# Designing a minibinder against RNA polymerase subunit sigma-24

The target is bacterial RNA polymerase subunit sigma-24: MRDISVREDHFRLLYDAHFDAVLGFALRRTDRPEDAADVTAETFLVAWRRLAHVPDGEAARPWLYGVARRTLANQRRGDGRRAALGDRLRQQLAHAVADLADEVAHRADVSAAMQRLSARDEEVLQLHLWEGLEAREIGEVLGLPGTVVRPRLSRARARLRELLGNDPPPAGHLPGEPVPTSPKEELR

The starting minibinder: MDEERAVKIMLKLLREKVDKNPKKGLIFNLVLYFLAKKSGNPKSLREAEEDISFFLKKFIEELKK

Predicted structure:
Amino acid sequence: MRDISVREDHFRLLYDAHFDAVLGFALRRTDRPEDAADVTAETFLVAWRRLAHVPDGEAARPWLYGVARRTLANQRRGDGRRAALGDRLRQQLAHAVADLADEVAHRADVSAAMQRLSARDEEVLQLHLWEGLEAREIGEVLGLPGTVVRPRLSRARARLRELLGNDPPPAGHLPGEPVPTSPKEELR
Amino acid sequence: MDEERAVKIMLKLLREKVDKNPKKGLIFNLVLYFLAKKSGNPKSLREAEEDISFFLKKFIEELKK
């Protein structure tokens, strides 16, 4: 009895604290809003099933992003989801998604430059720039040691700087936000 | 089966988010719809479909203001 109530409270706090972040992660990486919703739903179902394995504190978010990333990979590999959303509902959702898409808008020149990078470099940069993760946390998402991620991130940022002709935006910069005029500390 | 409780918790929390930002409410309830489908619980699926219908009507009414 007590374990079930404690488990539910823990899940509620986890869900409330991280729902928007996981949904944003999925929306930035999917074309259709129903796909992002599916990824978000599966991510939290996995978290419920494996709640004892979810790290405490700040490490919970990279863990959840790792689940979402794997769920996205499975979805992309499995094209044509079995549970199709009805046509009428899909049409009506298009209006609501337009407003949500404004919150995850991207800066066109940065996004275009990222697409010219290798998939590996692009992914590391997205996790750093959009989700605000540092190398250790990126390693938790990707299942890689920080010693592998740090030089990869450094090279990817340098390549992005060359493509842009200026400093990349700071970590946590969401697409569509103004780029700060701060010093080039990140490139050193 | 065990996931039915998780769906109820998430539904309650997402209803609170809809009240704060009605424009996001429909996409939030879409998350609940896919949760209900994945659980395989027919009662949870019917609840999620009813909630989507309810919040869609509410959302359309807000757009007309």
């Amino acid at each position: 009895m007590r374990d079930i109530s404690v488990r539910e409270d823990h899940f509620r706090l986890l869900y409330d604290a991280h729902f928007d972040a996981v949904l944003g992660f999925a929306l930035r990486r999917t074309d259709r809003p129903e796909d992002a919703a599916d990824v978000t739903a599966e991510t939290f179902l996995v978290a419920w099933r494996r709640l004892a394995h979810v790290p405490d504190g700040e490490a919970a978010r990279p863990w959840l992003y790792g689940v979402a990333r794997r769920t996205l990979a499975n979805q992309r590999r499995g094209d044509g989801r079995r549970a199709a959303l009805g046509d009428r509902l899909r049409q009506q959702l298009a209006h609501a998604v337009a407003d949500l898409a404004d919150e995850v808008a991207h800066r066109a020149d940065v996004s275009a430059a990222m697409q010219r990078l290798s998939a590996r470099d692009e992914e590391v940069l997205q996790l750093h720039l959009w989700e605000g993760l540092e190398a250790r946390e990126i390693g938790e998402v990707l299942g890689l040691p920080g010693t592998v991620v740090r030089p990869r991130l450094s090279r990817a940022r340098a390549r992005l700087r060359e493509l842009l002709g200026n400093d990349p935006p700071p970590a946590g910069h969401l697409p569509g936000e103004p780029v700060p005029t701060s010093p080039k500390e990140e490139l050193r | 089966m065990d996931e039915e409780r998780a769906v109820k918790i998430m539904l309650k929390l997402l209803r609170e988010k809809v009240d704060k930002n009605p424009k996001k409410g429909l996409i939030f309830n879409l998350v609940l719809y896919f949760l209900a489908k994945k659980s395989g619980n027919p009662k949870s699926l019917r609840e999620a479909e009813e909630d989507i219908s309810f919040f869609l009507k509410k959302f359309i009414e807000e757009l007309k203001k």

All structures and binding changes here are computed predictions, not experimental observations.

## Mutant 1: Ala6Met

Ala6Met is predicted to bind much more weakly than the starting design. In the binder's first helix, Ala6 rests against the target's Phe11 and Trp48. Methionine leaves no reliable pose, perhaps because it is too long to fit beside these rings.

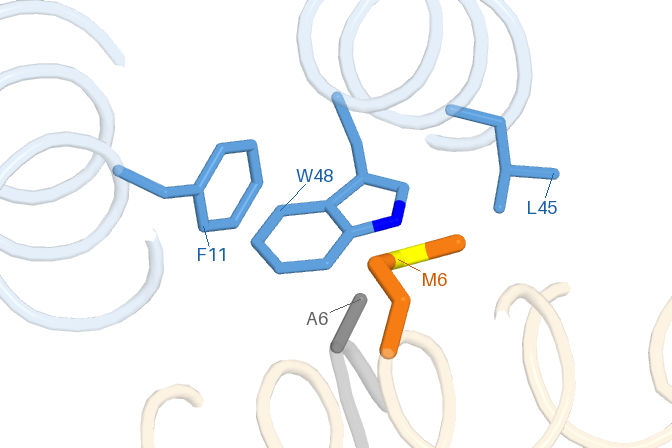
Ala6Met near Phe11, Leu45 and Trp48, with the old side chain gray, the new one orange and target residues blue. Dashes in these pictures mark polar contacts in a single prediction; the text counts only contacts that most of the models share.

## Mutant 2: Leu13Pro

With Leu13Pro, predicted binding is reduced. Leu13 lies against the target's Arg12 and Tyr15, whereas the mutant cannot be placed with confidence. Proline lacks a backbone hydrogen-bond donor and probably disturbs the first helix.

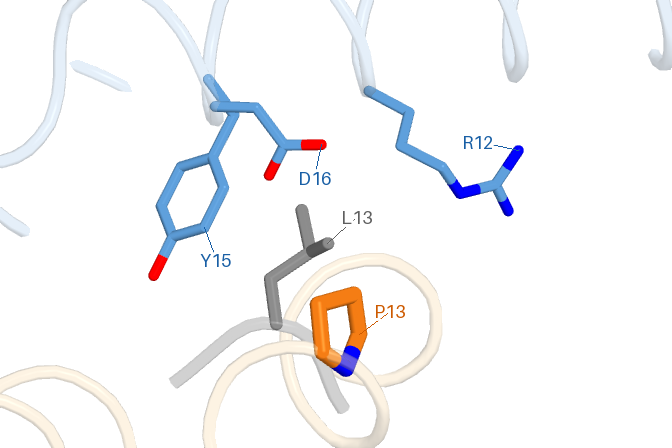
Leu13Pro beside the target's Arg12, Tyr15 and Asp16.

## Mutant 3: Phe34Leu

Phe34Leu is predicted to bind more weakly. From the binder's second helix, Phe34 covers the target's Glu34, Ala37 and Asp38. The mutant's pose is uncertain, but a shorter, branched side chain may span this patch poorly.

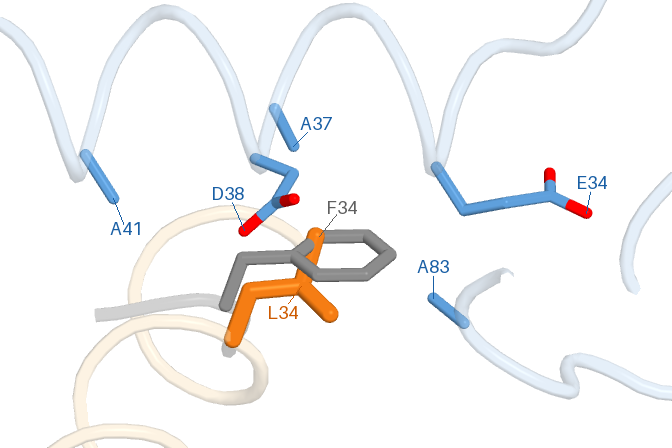
Phe34Leu with the target's Glu34, Ala37 and Asp38.

## Mutant 4: Glu3Arg/Phe34Met

Predicted binding falls with Glu3Arg/Phe34Met. The pair removes Glu3's salt bridge to the target's Arg49 and swaps the ring at binder position 34 for a flexible chain. No dependable pose emerges, and neither replacement can be singled out.

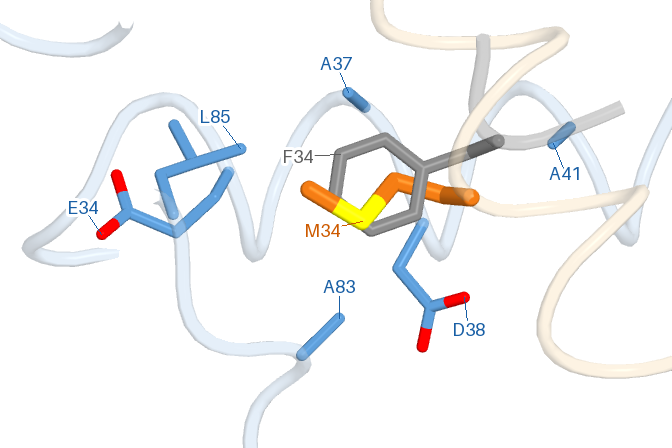
Phe34Met near the target's Glu34, Ala37 and Asp38.

## Mutant 5: Ile9Lys

Ile9Lys sharply reduces predicted binding. Ile9, in the first helix, nestles among the target's Glu8, Phe11 and Arg12. With lysine the binder has no convincing placement, possibly because a positive charge is unwelcome between a hydrophobic ring and an arginine.

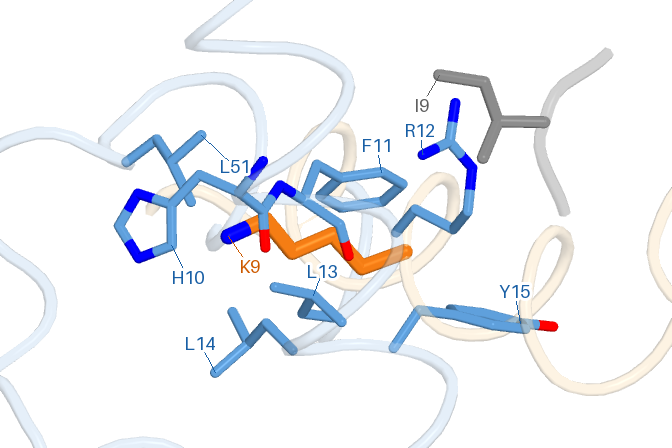
Ile9Lys laid onto the earlier design's pose, near the target's Phe11, Arg12 and Tyr15.

## Mutant 6: Leu26Pro

Leu26Pro is predicted to bind much more tightly and becomes the current lead. In the second helix, Leu26 touches the target's Leu93 and Ala96, while proline meets Ala96 and Val97. The binder's Ile27 also gains the target's Val97, and its Ile52 picks up Leu93. The compact ring seems to let the surrounding residues settle against this hydrophobic helix.

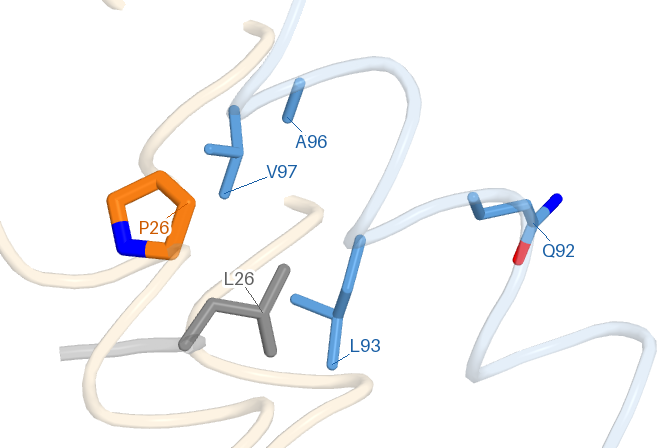
Leu26Pro beside the target's Leu93, Ala96 and Val97.

## Mutant 7: Pro26Arg/Phe28Met

Against the current lead, Pro26Arg/Phe28Met is predicted to bind far more weakly. Arginine only grazes the target's Ala96 and Val97. Methionine keeps the target's Phe19 but loses Leu23, which Phe28 also reaches, and the binder's Ile52 loses Leu93. Thinner hydrophobic packing at either site could be responsible.

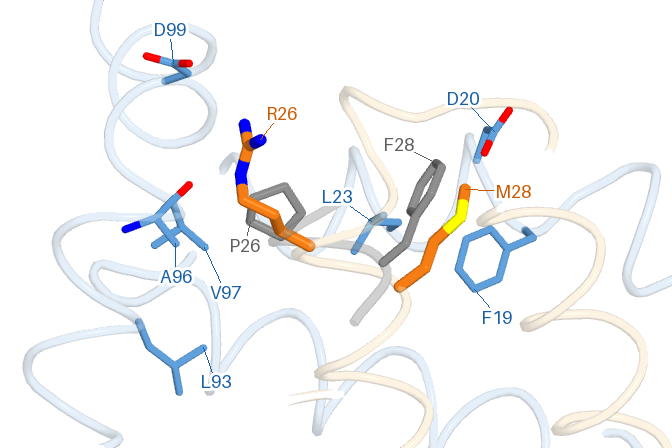
Pro26Arg/Phe28Met with the target's Phe19, Leu23, Ala96 and Val97.

## Mutant 8: Asp2Glu/Phe28Gly

Predicted binding is greatly reduced by Asp2Glu/Phe28Gly. In the current lead, Asp2 forms a salt bridge with the target's Arg7 and leans on Trp48, while Phe28 covers Phe19 and Leu23. The mutant has no trustworthy pose. Glycine removes a ring and tends to loosen helices, though the longer acid may share the blame.

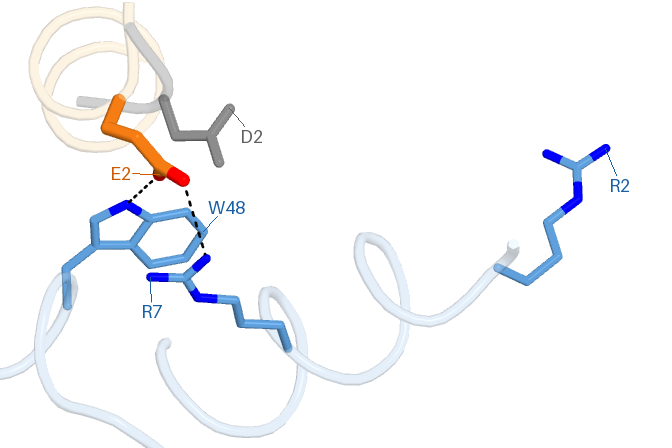
Asp2Glu near the target's Arg7 and Trp48.

## Mutant 9: Phe34Met

Phe34Met alone improves predicted binding and joins Pro26 in the current lead. Methionine touches the same target residues as phenylalanine (Glu34, Ala37, Asp38 and Arg90), and the binder's Pro26 now reaches Leu100. A long, unbranched chain may follow this largely polar surface better than a ring or leucine. Mutant 4 also carried methionine, but with Glu3Arg and without Pro26, so context appears to matter.

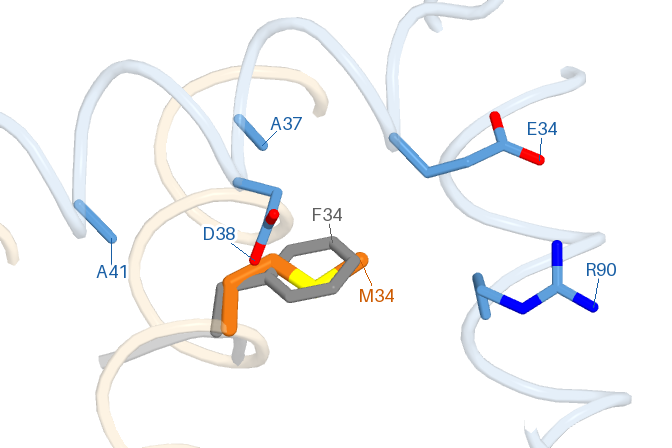
Phe34Met among the target's Glu34, Ala37, Asp38 and Arg90.

## Mutant 10: Glu4Gln

Glu4Gln is predicted to bind more weakly. Neither side chain at this first-helix position makes lasting contact with the target. The binder's Ile27 loses the target's Leu27, but the contacts offer no direct explanation.

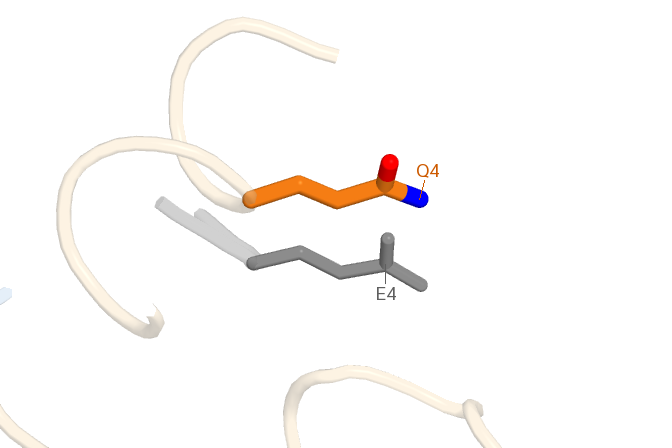
Glu4Gln, with no target residue close enough to draw.

## Mutant 11: Ile9Leu

Ile9Leu leaves predicted binding essentially unchanged and is not kept. Leucine retains the target's Glu8 but loses Phe11, and the binder's Asp2 loses its hydrogen bonds and packing with Trp48. Staying hydrophobic may be why leucine is tolerated where lysine is not.

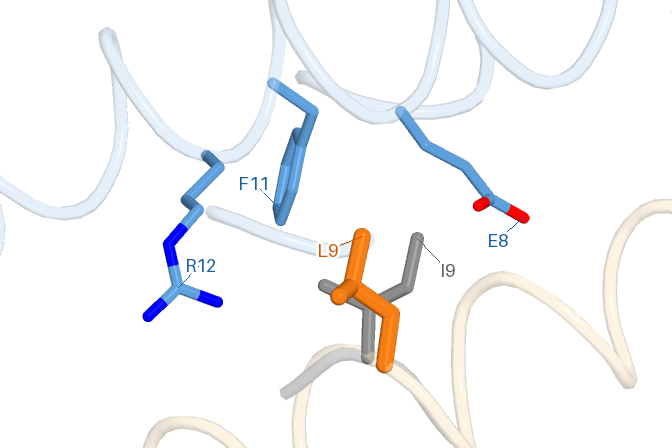
Ile9Leu beside the target's Glu8, Phe11 and Arg12.

## Mutant 12: Val31Ile

With Val31Ile, predicted binding drops steeply. Val31 sits in the second helix against the target's Phe19, Ala37 and Thr40. Isoleucine keeps these and adds Leu23, but the binder's Pro26 loses Val97 and Leu100, and its Asp2 loses a hydrogen bond to Trp48. The extra carbon may overfill a snug site and shift the binder.

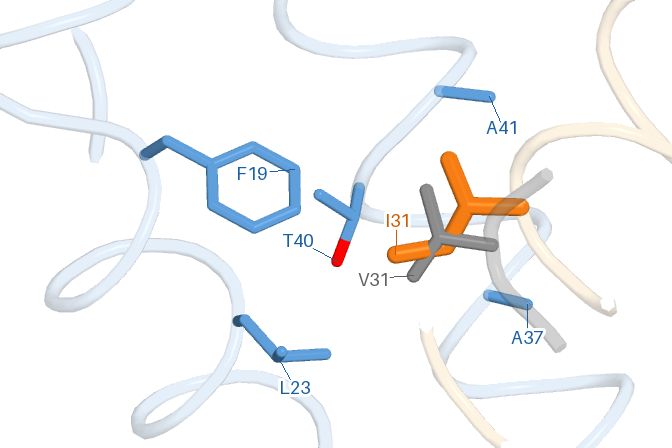
Val31Ile among the target's Phe19, Leu23, Ala37 and Thr40.

## Mutant 13: Leu13Met

Leu13Met reduces predicted binding. Methionine keeps the target's Arg12 and Tyr15 and extends to Asp16. Elsewhere, the binder's Pro26, Ile27 and Asn29 lose the target's Leu100, Val97 and Leu93, respectively. Those losses may outweigh the added contacts, including new ones to the target's Leu85.

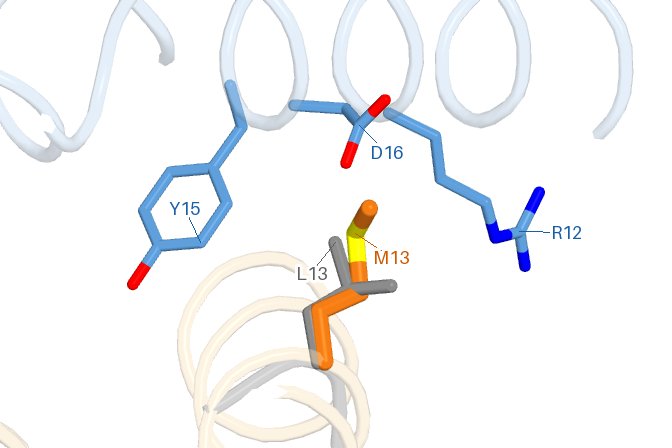
Leu13Met with the target's Arg12, Tyr15 and Asp16.

## Mutant 14: Leu13Phe/Ile60Lys

Leu13Phe/Ile60Lys is predicted to bind more tightly, and both replacements enter the current lead. Phenylalanine gives up the target's Arg12, keeps Tyr15 and adds Asp16. In the third helix, Ile60 has no regular partner, and lysine just brushes the target's Gln92. The binder's Lys37 also gains a salt bridge to Asp87 in a target loop. An aromatic ring may suit Tyr15, but the credit cannot be divided between the replacements.

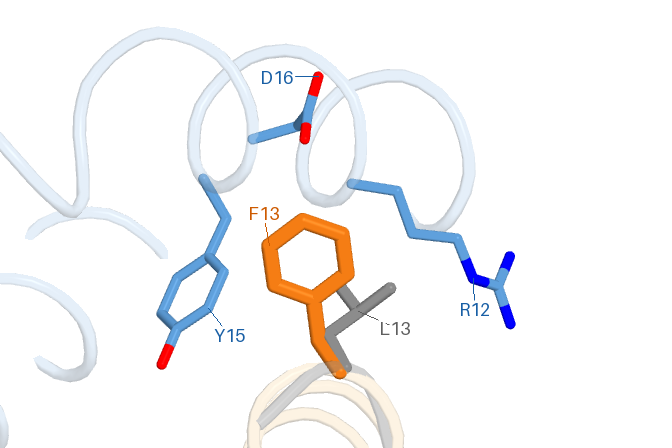
Leu13Phe near the target's Arg12, Tyr15 and Asp16.

## Mutant 15: Met1Ser

Predicted binding is about the same with Met1Ser, so the current lead stays. Neither residue at the binder's tip engages the target consistently. The binder's Arg5 gains packing against the target's Glu8 and Trp48, to no evident benefit.

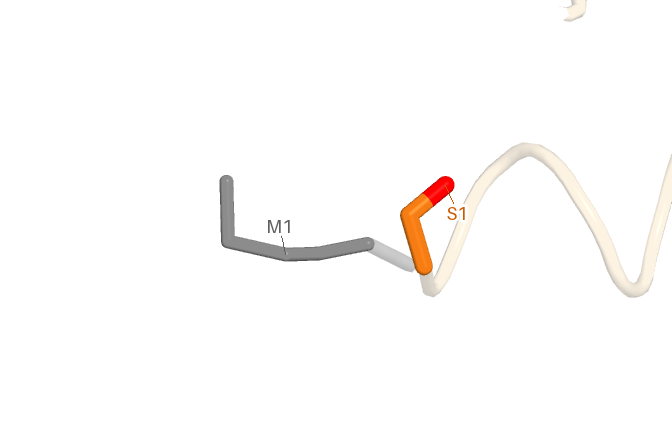
Met1Ser, with no target residue near enough to show.

## Mutant 16: Met10Gln/Lys17Arg

Met10Gln/Lys17Arg makes little difference to predicted binding and is not carried forward. In the first helix, glutamine keeps Met10's contacts with the target's Phe11 and Tyr15 but loses Leu45. Arginine preserves Lys17's salt bridge to the target's Asp20 while losing Phe19. Similar length at one site and the same charge at the other may be enough, though opposing effects could also cancel.

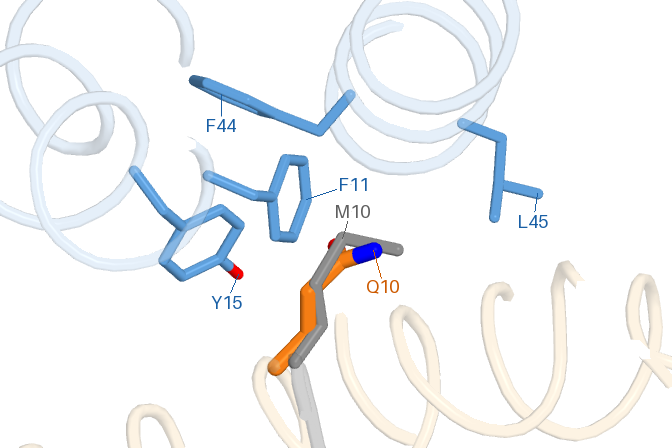
Met10Gln beside the target's Phe11, Tyr15 and Leu45.

## Mutant 17: Glu3Arg/Ile9Leu

Glu3Arg/Ile9Leu leaves predicted binding effectively level, and the current lead stands. Arginine gives up the salt bridge to the target's Arg49 and only skims Leu45. Leucine holds the target's Glu8 but loses Phe11 and Arg12. Since Ile9Leu alone is also neutral in an earlier lead, the salt bridge looks dispensable in this background.

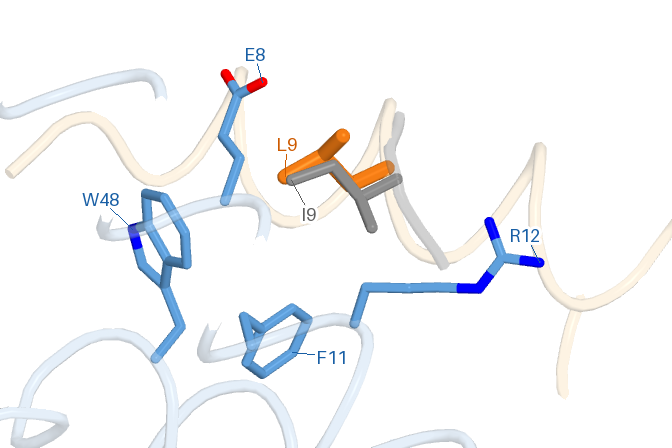
Ile9Leu near the target's Glu8, Phe11 and Arg12.

## What this target wants from a binder

The best design is mutant 14, which carries Leu13Phe/Leu26Pro/Phe34Met/Ile60Lys and is predicted to bind much more tightly than the start.

Its sequence: MDEERAVKIMLKFLREKVDKNPKKGPIFNLVLYMLAKKSGNPKSLREAEEDISFFLKKFKEELKK

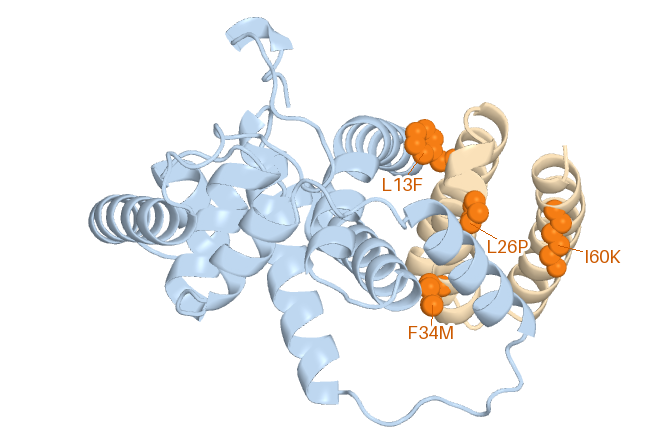
The final complex, with the target pale blue, the binder pale orange and the changed side chains as orange spheres.

The predictions favor close-fitting hydrophobic side chains along the binder's second helix. Pro26, the source of the largest gain, lies against the target's Ala96, Val97 and Leu100. Position 31 prefers valine beside the target's Phe19, Ala37 and Thr40, and position 34 takes methionine over Glu34, Ala37 and Asp38. Phe28 seems worth keeping against the target's Phe19 and Leu23, although it is only replaced in double mutants.

In the first helix, the predictions favor a small residue at position 6 beside the target's Trp48, and isoleucine or leucine at 9. Phenylalanine at 13 does well by the target's Tyr15, at least together with Lys60. Modelled salt bridges join the binder's Asp2, Lys17 and Lys37 to the target's Arg7, Asp20 and Asp87, respectively, and its Lys38 to Asp38 and Glu42, though none is tested alone.

The predictions argue against extra bulk at binder positions 6 and 31, lysine at 9, proline or methionine at 13, leucine at 34 and glutamine at 4. As Val31Ile shows, an added contact can come with weaker predicted binding when the fit elsewhere suffers.